Target, the Knr4/Smi1-like domain-containing protein from Cyanobacteriota: MEILNWENRIREWSQKRIKIFLEDYDEEDLSPEVRKSGYLGYPGAAEEQIVTTEARLNVTFTPSYREFLKASNGLRSISEYSLEFCGTEDIVWYAPDHQDWVDELMETWNKPVTDEEYFVYGDEQSNYTFRPEYLQTSLEISSEDMGYIFLLNPQIIVIDNEWEAWYCNFSSSFGIYRYRSFSEMMEEILNDPEFLG
Starting design, a nanobody: QVQLQESGGGLVQAGGSLRLSCAVSGSKRPPNLMDWYRQAPGKQRELVASLNLLEFTDYADSVKGRFTITRDNAKNTVYLQMNSLKPEDTAVYYCHAEEWHRRRAGSYYDYWGQGTQVTVSS

The predicted pose of the binder on its target:
């Protein structure tokens, strides 16, 4: 029931998010397909699309992310200038298109972070406990909006063969918030229709 | 809740130096961005210096080379070292912090100190 659970969650979230959006904006401000359908998801990815993407990236997607893609091949932006989640054809490695930024972070943030400091998740997570070297091998799973971006970190597995997920703010008010899995991150997003703005 | 308390203001002659302090309390997390602003009589509040979590700094053109923003993580305190002071630096200096809303993209909590007066006489 993982695919059905994702789809129902996304549909309920979509309806709430669109309702809140329309309190301040007009229907013509919605992305055209969202305005027509009332749904921020996409049709699920076919198995062949996922396998082709895994081969292109030379990875095996983790269970929660793979089940998400089967339920919805990304998430639509609510409006022209909003963040969206990548479908299978748009998932890429982060570093090749951002190498100057990755190099700058690694040069500037050279403090070692111990495992005891790093592996603190949830409300007690510190802003100082990130490791910029992991950006070198992170997957870009969203568009980039005003410095915000979502990444997966294949180098860190803390639960159930799941990659660590990152919610990043690379603006001047820099911050990174880490989740133990894609599904843990999406629970916060889907439970809060205002999370993505 | 983040609380900011400035200190170190006062009267100084032109060419002199002052060091302002901003003590940060009420949170285990350092704010994502720490700034100094100033407001002279009859003028709008203006950004003077900023420092983010990566220790990237930025300065207003009018203070570059004379002012330095730093942080002491052990004391959870941000400083503004002001050298070669000029009468036009006379203002109330405010400490400001931004804390990112992790659950709402593009949203920040803003915190302000009460300000400390700096007066530079000629």
């Amino acid at each position: 029931m993982e695919i059905l659970n994702w789809e129902n969650r996304i549909r309920e979230w979509s309806q709430k998010r669109i309702k809140i959006f329309l309190e301040d904006y007009d229907e013509e401000d919605l992305s055209p397909e969202v305005r027509k359908s009332g749904y921020l998801g996409y049709p699920g990815a076919a198995e062949e699309q996922i396998v082709t993407t895994e081969a292109r990236l030379n990875v095996t997607f983790t269970p929660s992310y793979r089940e998400f893609l089967k339920a919805s091949n990304g998430l639509r932006s609510i409006s022209e200038y909003s963040l969206e989640f990548c479908g299978t054809e748009d998932i890429v490695w982060y570093a090749p298109d951002h190498q100057d930024w990755v190099d700058e972070l690694m040069e500037t943030w050279n403090k070692p972070v111990t495992d005891e400091e790093y592996f603190v998740y949830g409300d007690e997570q510190s802003n100082y406990t990130f490791r910029p070297e992991y950006l070198q091998t992170s997957l870009e799973i969203s568009s980039e909006d005003m410095g915000y971006i979502f990444l997966l970190n294949p180098q860190i597995i803390v639960i159930d063969n799941e990659w660590e997920a990152w919610y990043c703010n690379f603006s001047s008010s820099f911050g990174i918030y880490r989740y133990r899995s894609f599904s843990e991150m999406m629970e916060e997003i889907l439970n809060d229709p205002e999370f993505l703005g | 809740q983040v609380q900011l308390q400035e200190s170190g203001g006062g009267l100084v002659q032109a060419g002199g130096s002052l060091r302002l302090s901003c003590a940060v309390s009420g949170s285990k997390r350092p704010p994502n961005l720490m700034d100094w602003y100033r407001q002279a009589p009859g003028k709008q509040r203006e950004l003077v210096a900023s420092l983010n979590l990566l220790e990237f700094t930025d300065y207003a053109d009018s203070v570059k080379g004379r002012f330095t923003i730093t942080r002491d993580n052990a004391k959870n305190t941000v400083y503004l070292q002001m050298n070669s002071l000029k009468p036009e630096d006379t203002a109330v200096y405010y400490c400001h912090a931004e804390e990112w809303h992790r659950r709402r993209a593009g949203s920040y909590y803003d915190y302000w100190g009460q300000g400390t007066q700096v007066t530079v006489s000629s």
Every structure and every change in binding described here was computed, and none was measured.

## Design 1: R29V + N32V

Both substitutions sat in CDR1, counting residues straight along the chain. The binder's R29 packed on the target's Q125, and its side chain hydrogen-bonded to that residue's backbone. N32 packed on target S173 and bonded through its side chain to the backbone of F174.

Against the target, R29V + N32V was predicted to make for a worse binder, so the starting design stayed in place. Neither valine could be placed reliably. Valine's side chain cannot hydrogen-bond, so losing both of those bonds is a likely part of the cause.

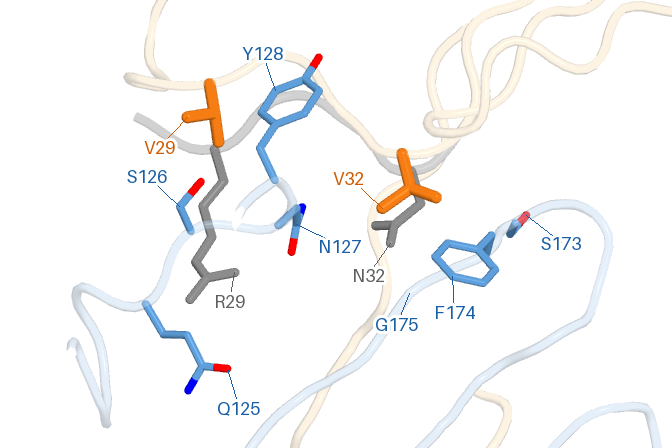
Close-up of R29V + N32V laid onto the earlier design's pose, with the old side chains gray, the new ones orange and target residues including Q125, S173 and F174 blue. Dashes in these pictures mark polar contacts in a single prediction; a bond that most other predictions lack is treated as absent in the text.

## Design 2: R29T + W100I + R104L

R29 made the Q125 contacts just described. In CDR3, W100 hydrogen-bonded to target Y148 and packed on Y148, Y167, N169, G175 and I176. R104 formed a salt bridge with E194.

Effect of R29T + W100I + R104L on target engagement: predicted to be reduced relative to the best design so far, which was kept. The model gave no dependable position for any of the three new residues. Leucine cannot pair with an acid as R104 did, but the three effects cannot be separated.

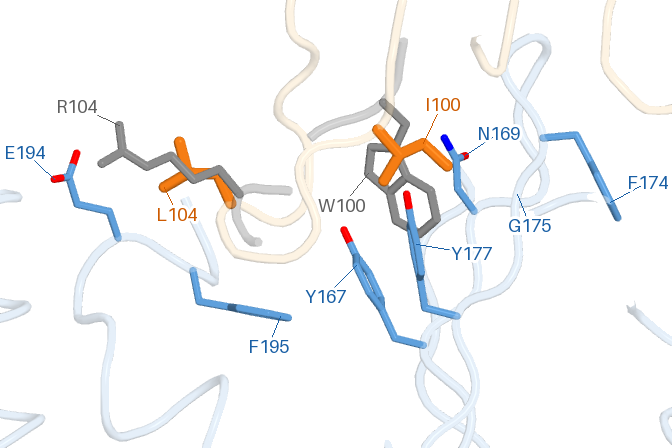
Close-up of W100I and R104L, with target residues including Y167, N169, G175 and E194.

## Design 3: R103Y

R103, in CDR3, formed salt bridges with two target acids, D123 and E188, and packed on F195.

Here's my read on R103Y: probably a loss in affinity, going by the prediction. The starting design remained the reference. The tyrosine had no trustworthy placement. It carries no positive charge to pair with the two acids, which may have contributed, though the contacts don't settle it.

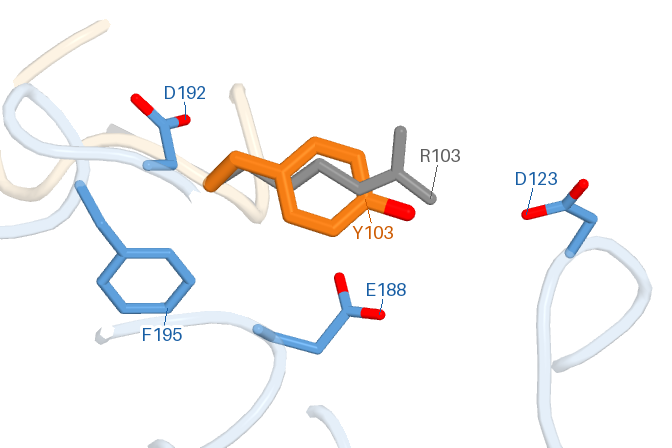
Close-up of R103Y, with target residues D123, E188, D192 and F195.

## Design 4: L54S + W100S

L54, in CDR2, packed on target L105, W109, F130 and F174, a greasy patch. W100 made its contacts around Y148 and Y167.

So, L54S + W100S versus the best design so far: the variant was predicted to bind weaker, and it was dropped. Neither serine settled into a clear position. Serine is small and polar, so it probably covered too little nonpolar surface, but the pair doesn't show which site mattered more.

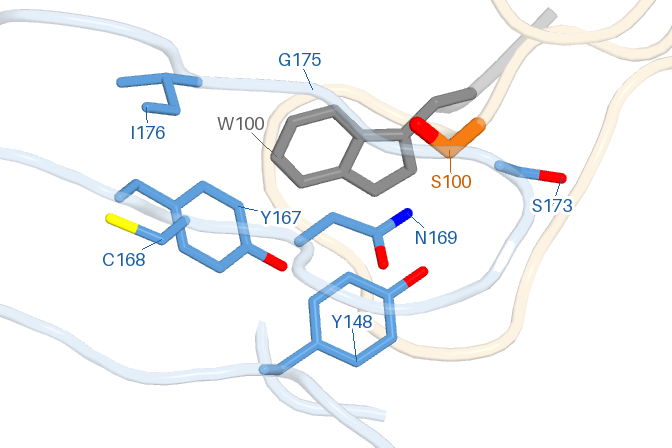
Close-up of W100S laid onto the earlier design's pose, with target residues including Y148, Y167, N169 and G175.

## Design 5: W100L

This substitution changed W100 alone, with the same tryptophan contacts at stake.

Against the target, W100L was predicted to make for an essentially unchanged binder, and the starting design was retained. L100 packed on N169, G175 and Y177, and its backbone hydrogen-bonded to Y177. The binder's Y108 lost its hydrogen bond to Y148, while A105 now packed on Y167 and F195. Leucine is still a sizeable nonpolar side chain, which may be why little was lost.

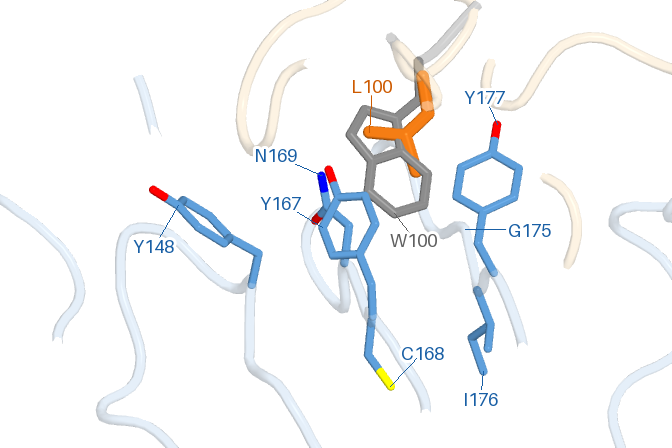
Close-up of W100L, with target residues including Y148, Y167, N169, G175 and Y177.

## Design 6: L54E + F56L

L54 sat on the L105, W109, F130 and F174 patch. Its CDR2 neighbor F56 packed on W101, E104 and T108, all on target helices.

Effect of L54E + F56L on target engagement: predicted to be reduced relative to the best design so far, which carried on unchanged. Neither new side chain was confidently positioned. A charged glutamate is a poor match for a nonpolar patch, a plausible reason, although F56L may have shared the blame.

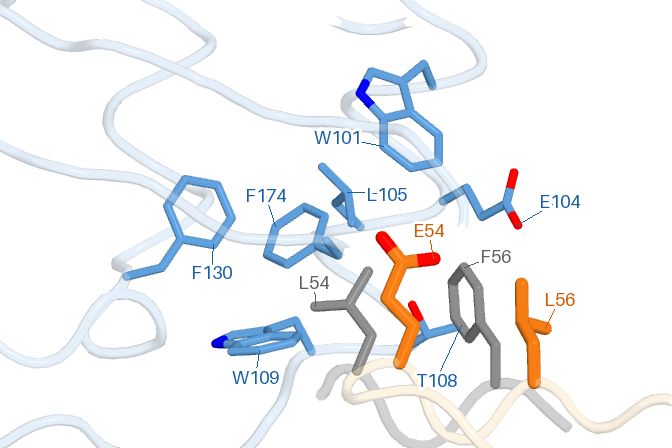
Close-up of L54E + F56L, with target residues including W101, E104, L105, W109 and F174.

## Design 7: W100Q

W100 was again the only residue changed, from the aromatic side chain that packed on Y148, Y167, N169, G175 and I176.

Here's my read on W100Q: probably a loss in affinity, as modelled. The starting design held its place. No reliable pose emerged for the glutamine. It is polar and lacks tryptophan's broad nonpolar surface, which likely suited this tyrosine-lined site badly.

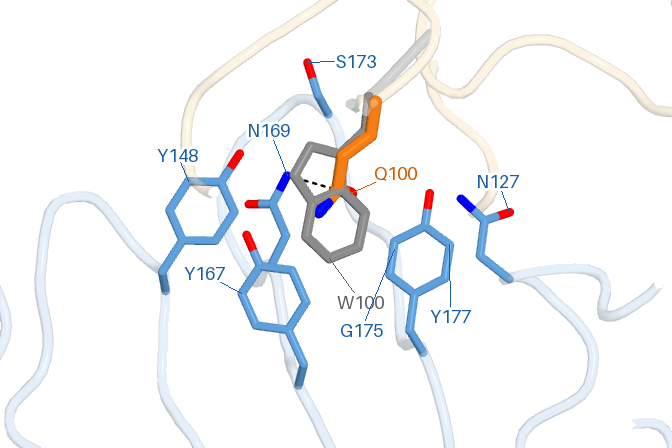
Close-up of W100Q, with target residues including N127, Y148, Y167, N169 and G175.

## Design 8: R29F

R29 still packed on Q125 and hydrogen-bonded through its side chain to the Q125 backbone. Here phenylalanine replaced it, with nothing else changed.

So, R29F versus the best design so far: the variant was predicted to bind much tighter, and it became the new best. F29 packed on Q125 and S126. Elsewhere W100 picked up Y177 and R104 picked up F195, while R103 lost its salt bridge with D123. The aromatic ring probably helped by packing on this loop, but these contacts look modest for so large a predicted gain.

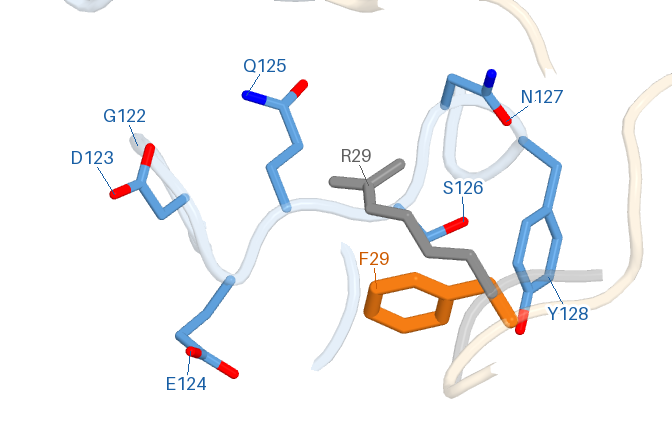
Close-up of R29F, with target residues including E124, Q125, S126 and Y128.

## Design 9: L33V + W100F

L33, in CDR1, packed on target S173. W100 now packed on Y148, Y167, N169, G175 and Y177.

Against the target, L33V + W100F was predicted to make for a worse binder, so the R29F design was kept. V33 still touched S173. F100 held Y167, N169 and G175 but gave up Y148 and Y177, and Y108 lost its hydrogen bond to Y148. Phenylalanine is smaller than tryptophan, which may account for the thinner coverage.

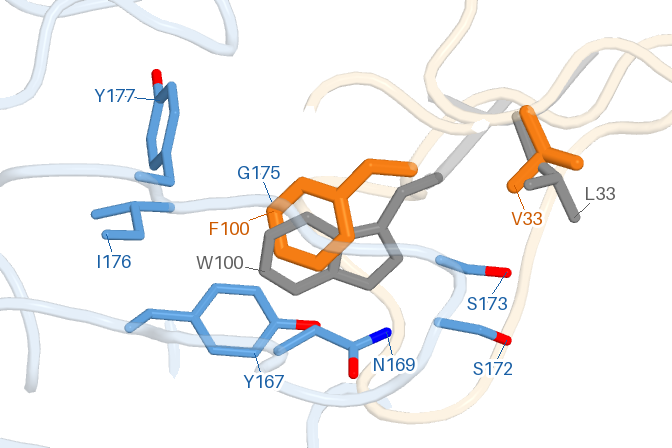
Close-up of L33V + W100F, with target residues including Y167, N169, S173, G175 and Y177.

## Design 10: F29L + L53T + L54Y

F29 packed on Q125 and S126, L53 on N127 and Y128, and L54 on L105, W109, F130 and F174.

Effect of F29L + L53T + L54Y on target engagement: predicted to be greatly reduced relative to the best design so far, which stood. L29 packed on S126 and Y128. T53 kept Y128 and hydrogen-bonded through its side chain to the F174 backbone. Y54 reached only W109 and F174. K28 also lost its salt bridge with target E124. Losing the aromatic ring at 29 may have hurt, but three changes at once leave the cause open.

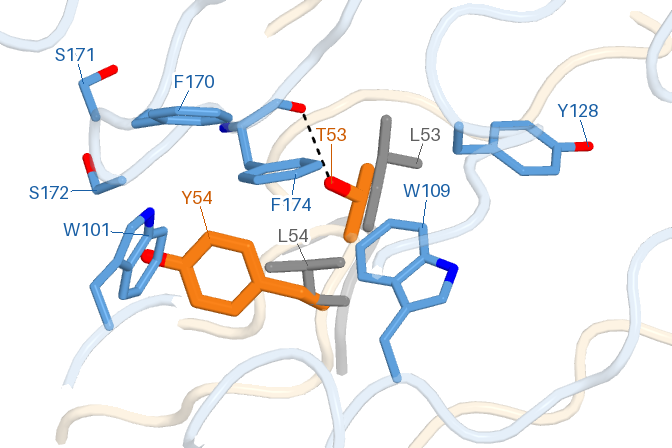
Close-up of L53T and L54Y, with target residues including W101, W109, Y128 and F174.

## Design 11: F29L + L53I + F56L

F29 and L53 had the contacts just given, and F56 packed on W101, E104 and T108.

Here's my read on F29L + L53I + F56L: probably a large loss in affinity, by prediction. The R29F design stayed the best so far. L29 packed only on Y128, and I53 on Y128 and F174. L56 kept slight contact with E104 and T108 and none with W101, and the K28–E124 salt bridge was gone again. Two aromatic rings were lost together, a likely factor that can't be assigned to either site.

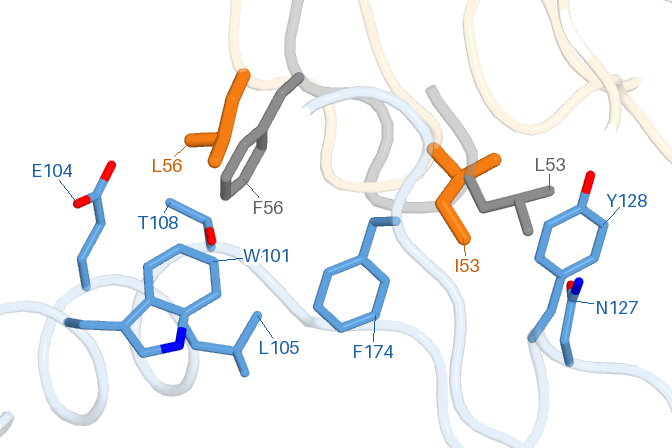
Close-up of L53I and F56L, with target residues including W101, E104, T108, Y128 and F174.

## Design 12: L54S + A105I

L54 covered its nonpolar patch. A105, in CDR3, packed on Y148 and L196 and shared a backbone-to-backbone hydrogen bond with F195.

So, L54S + A105I versus the best design so far: the variant was predicted to bind tighter, and it was carried forward. S54 kept only F174 from the patch, with a backbone hydrogen bond to T108. I105 packed on Y148, F150, Y167 and L196 and kept the F195 bond. Isoleucine's larger nonpolar side chain is the likelier source of the gain, though A105I was never tested alone.

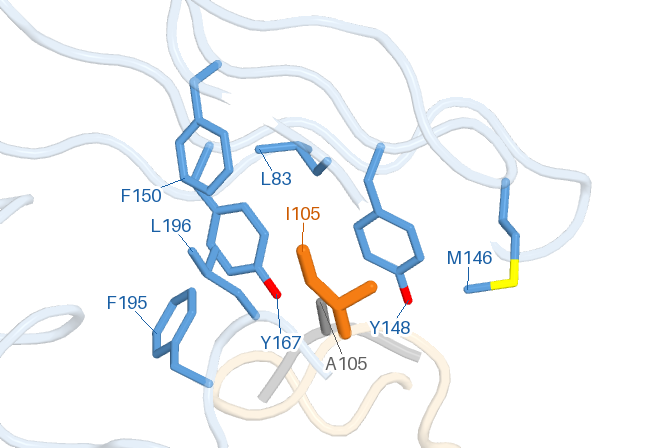
Close-up of A105I, with target residues including Y148, F150, Y167, F195 and L196.

## Design 13: L33R + S54V + E55G

L33 packed on S173. S54 touched F174 and made its T108 bond, and E55 packed on T108.

Against the target, L33R + S54V + E55G was predicted to make for a better binder, and it became the new best. R33 hydrogen-bonded to S172 and packed on S172 and S173. V54 packed on L105, T108, W109, F130 and F174, while G55 had only marginal contact with T108. Restoring a nonpolar side chain at 54 probably helped, but the three contributions can't be divided.

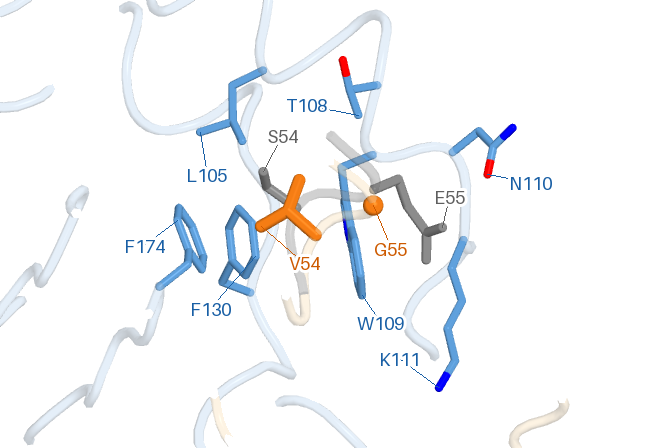
Close-up of S54V and E55G, with target residues including L105, T108, W109, F130 and F174.

## Design 14: K28R + F29N + F56V

K28 formed a salt bridge with E124. F29 packed on E124, Q125 and S126, and F56 on W101, E104, L105 and T108.

Effect of K28R + F29N + F56V on target engagement: predicted to be reduced relative to the best design so far, which was kept. R28 and V56 held no lasting contact with the target. N29 hydrogen-bonded to S126 and packed on S126 and N127. Valine is much smaller than phenylalanine, which may explain the lost helix contacts at 56, but the overall result belongs to all three.

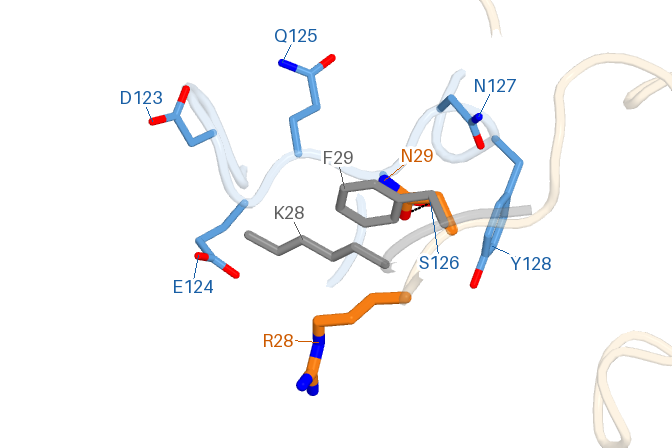
Close-up of K28R and F29N, with target residues including E124, Q125, S126 and N127.

## Design 15: W100R

W100 now packed on Y148, Y167, N169 and G175, and it was the only residue replaced.

Here's my read on W100R: probably a loss in affinity, according to the model. The best design so far was unchanged. R100 packed only on S173, and both G106 and Y108 lost their hydrogen bonds to Y148. A charged side chain probably couldn't replace tryptophan's nonpolar contacts, even though R103 regained a salt bridge with D123.

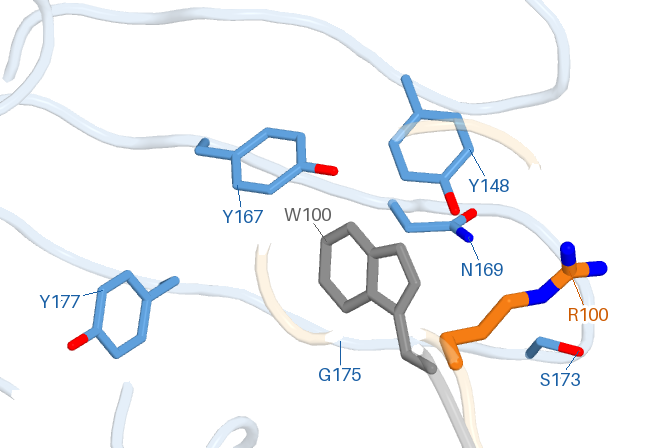
Close-up of W100R, with target residues including Y148, Y167, N169, S173 and G175.

## Design 16: K28N + I105D

K28 held its salt bridge with E124. I105 packed on Y148, Y167 and L196, with its backbone bonded to that of F195.

So, K28N + I105D versus the best design so far: the variant was predicted to bind much weaker, and it was set aside. N28 made no stable contact. D105 packed only on G197 and lost the F195 bond. Swapping a nonpolar side chain for a charged one amid nonpolar neighbors is a likely cause, with some share possibly due to K28N.

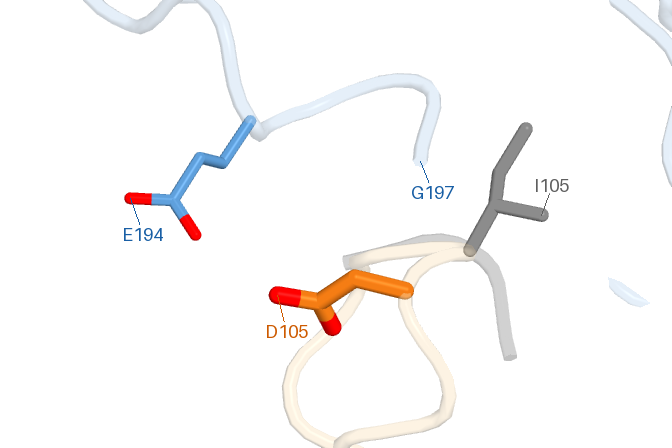
Close-up of I105D, with the old binder laid onto the new pose and target residues E194 and G197.

## Design 17: W100F + R103G + Y108I

W100 had its usual contacts. R103 formed a salt bridge with E188, packed on Y167, Y177 and F195, and made a backbone hydrogen bond to Y167. Y108 hydrogen-bonded to Y148 and N169 and packed on S173.

Against the target, W100F + R103G + Y108I was predicted to make for an essentially unchanged binder, and the best design so far was retained. F100 packed on N127, Y148, Y167, N169, G175 and Y177, with backbone hydrogen bonds to N127 and Y177. G103 kept only its backbone bond, and I108 made little contact. The broad packing of F100 may have offset those losses.

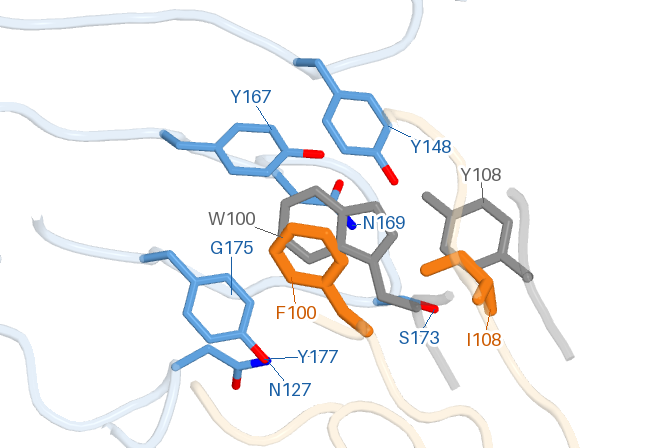
Close-up of W100F and Y108I, with target residues including N127, Y148, Y167, N169 and Y177.

## The overall best

The best design overall was the one from L33R + S54V + E55G. It differed from the start by R29F, L33R, L54V, E55G and A105I, and was predicted to bind far better than the start.

Final design: QVQLQESGGGLVQAGGSLRLSCAVSGSKFPPNRMDWYRQAPGKQRELVASLNLVGFTDYADSVKGRFTITRDNAKNTVYLQMNSLKPEDTAVYYCHAEEWHRRRIGSYYDYWGQGTQVTVSS

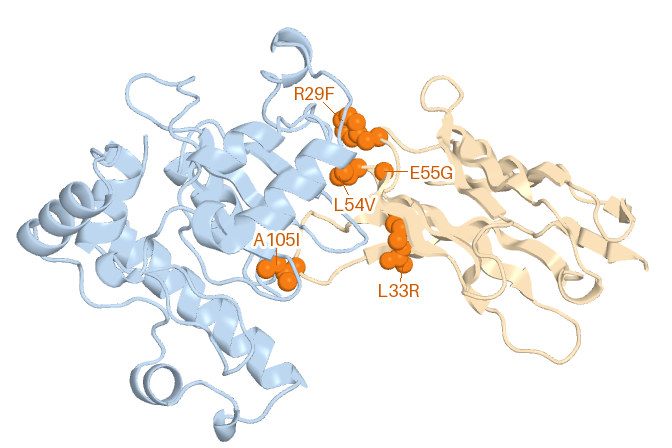
The whole final complex, with the target pale blue, the binder pale orange and the side chains that differ from the start shown as orange spheres.

## What this target wants from a binder

The predictions favor an aromatic side chain at binder position 29, against the target's 124–126 loop. R29F alone gave a large predicted gain, and every later design that replaced F29 lost ground, though always alongside other changes.

Position 100 wants a sizeable nonpolar side chain among Y148, Y167, N169 and G175. Leucine held level in the starting design, and phenylalanine gave mixed results in combinations. Glutamine and arginine, each tested alone, were predicted to cost binding.

At 105, isoleucine appeared in a better design and aspartate in a much worse one, so the predictions favor a nonpolar side chain and warn against an acid, with the caveat that neither was isolated. Position 54 faces L105, W109, F130 and F174, and valine suits that patch. Serine there was not always costly, while glutamate came with a loss. F56 is best left aromatic, since leucine and valine appeared only in weaker designs, again never alone.

Charge is a subtler matter. The target's acids E124, E188, D192 and E194 offer partners for K28, R103 and R104. Yet R103Y was predicted to hurt, while R103G was tolerated in company, so arginine at 103 looks useful rather than essential. R33 fits beside S172 and S173, but its own contribution remains unknown.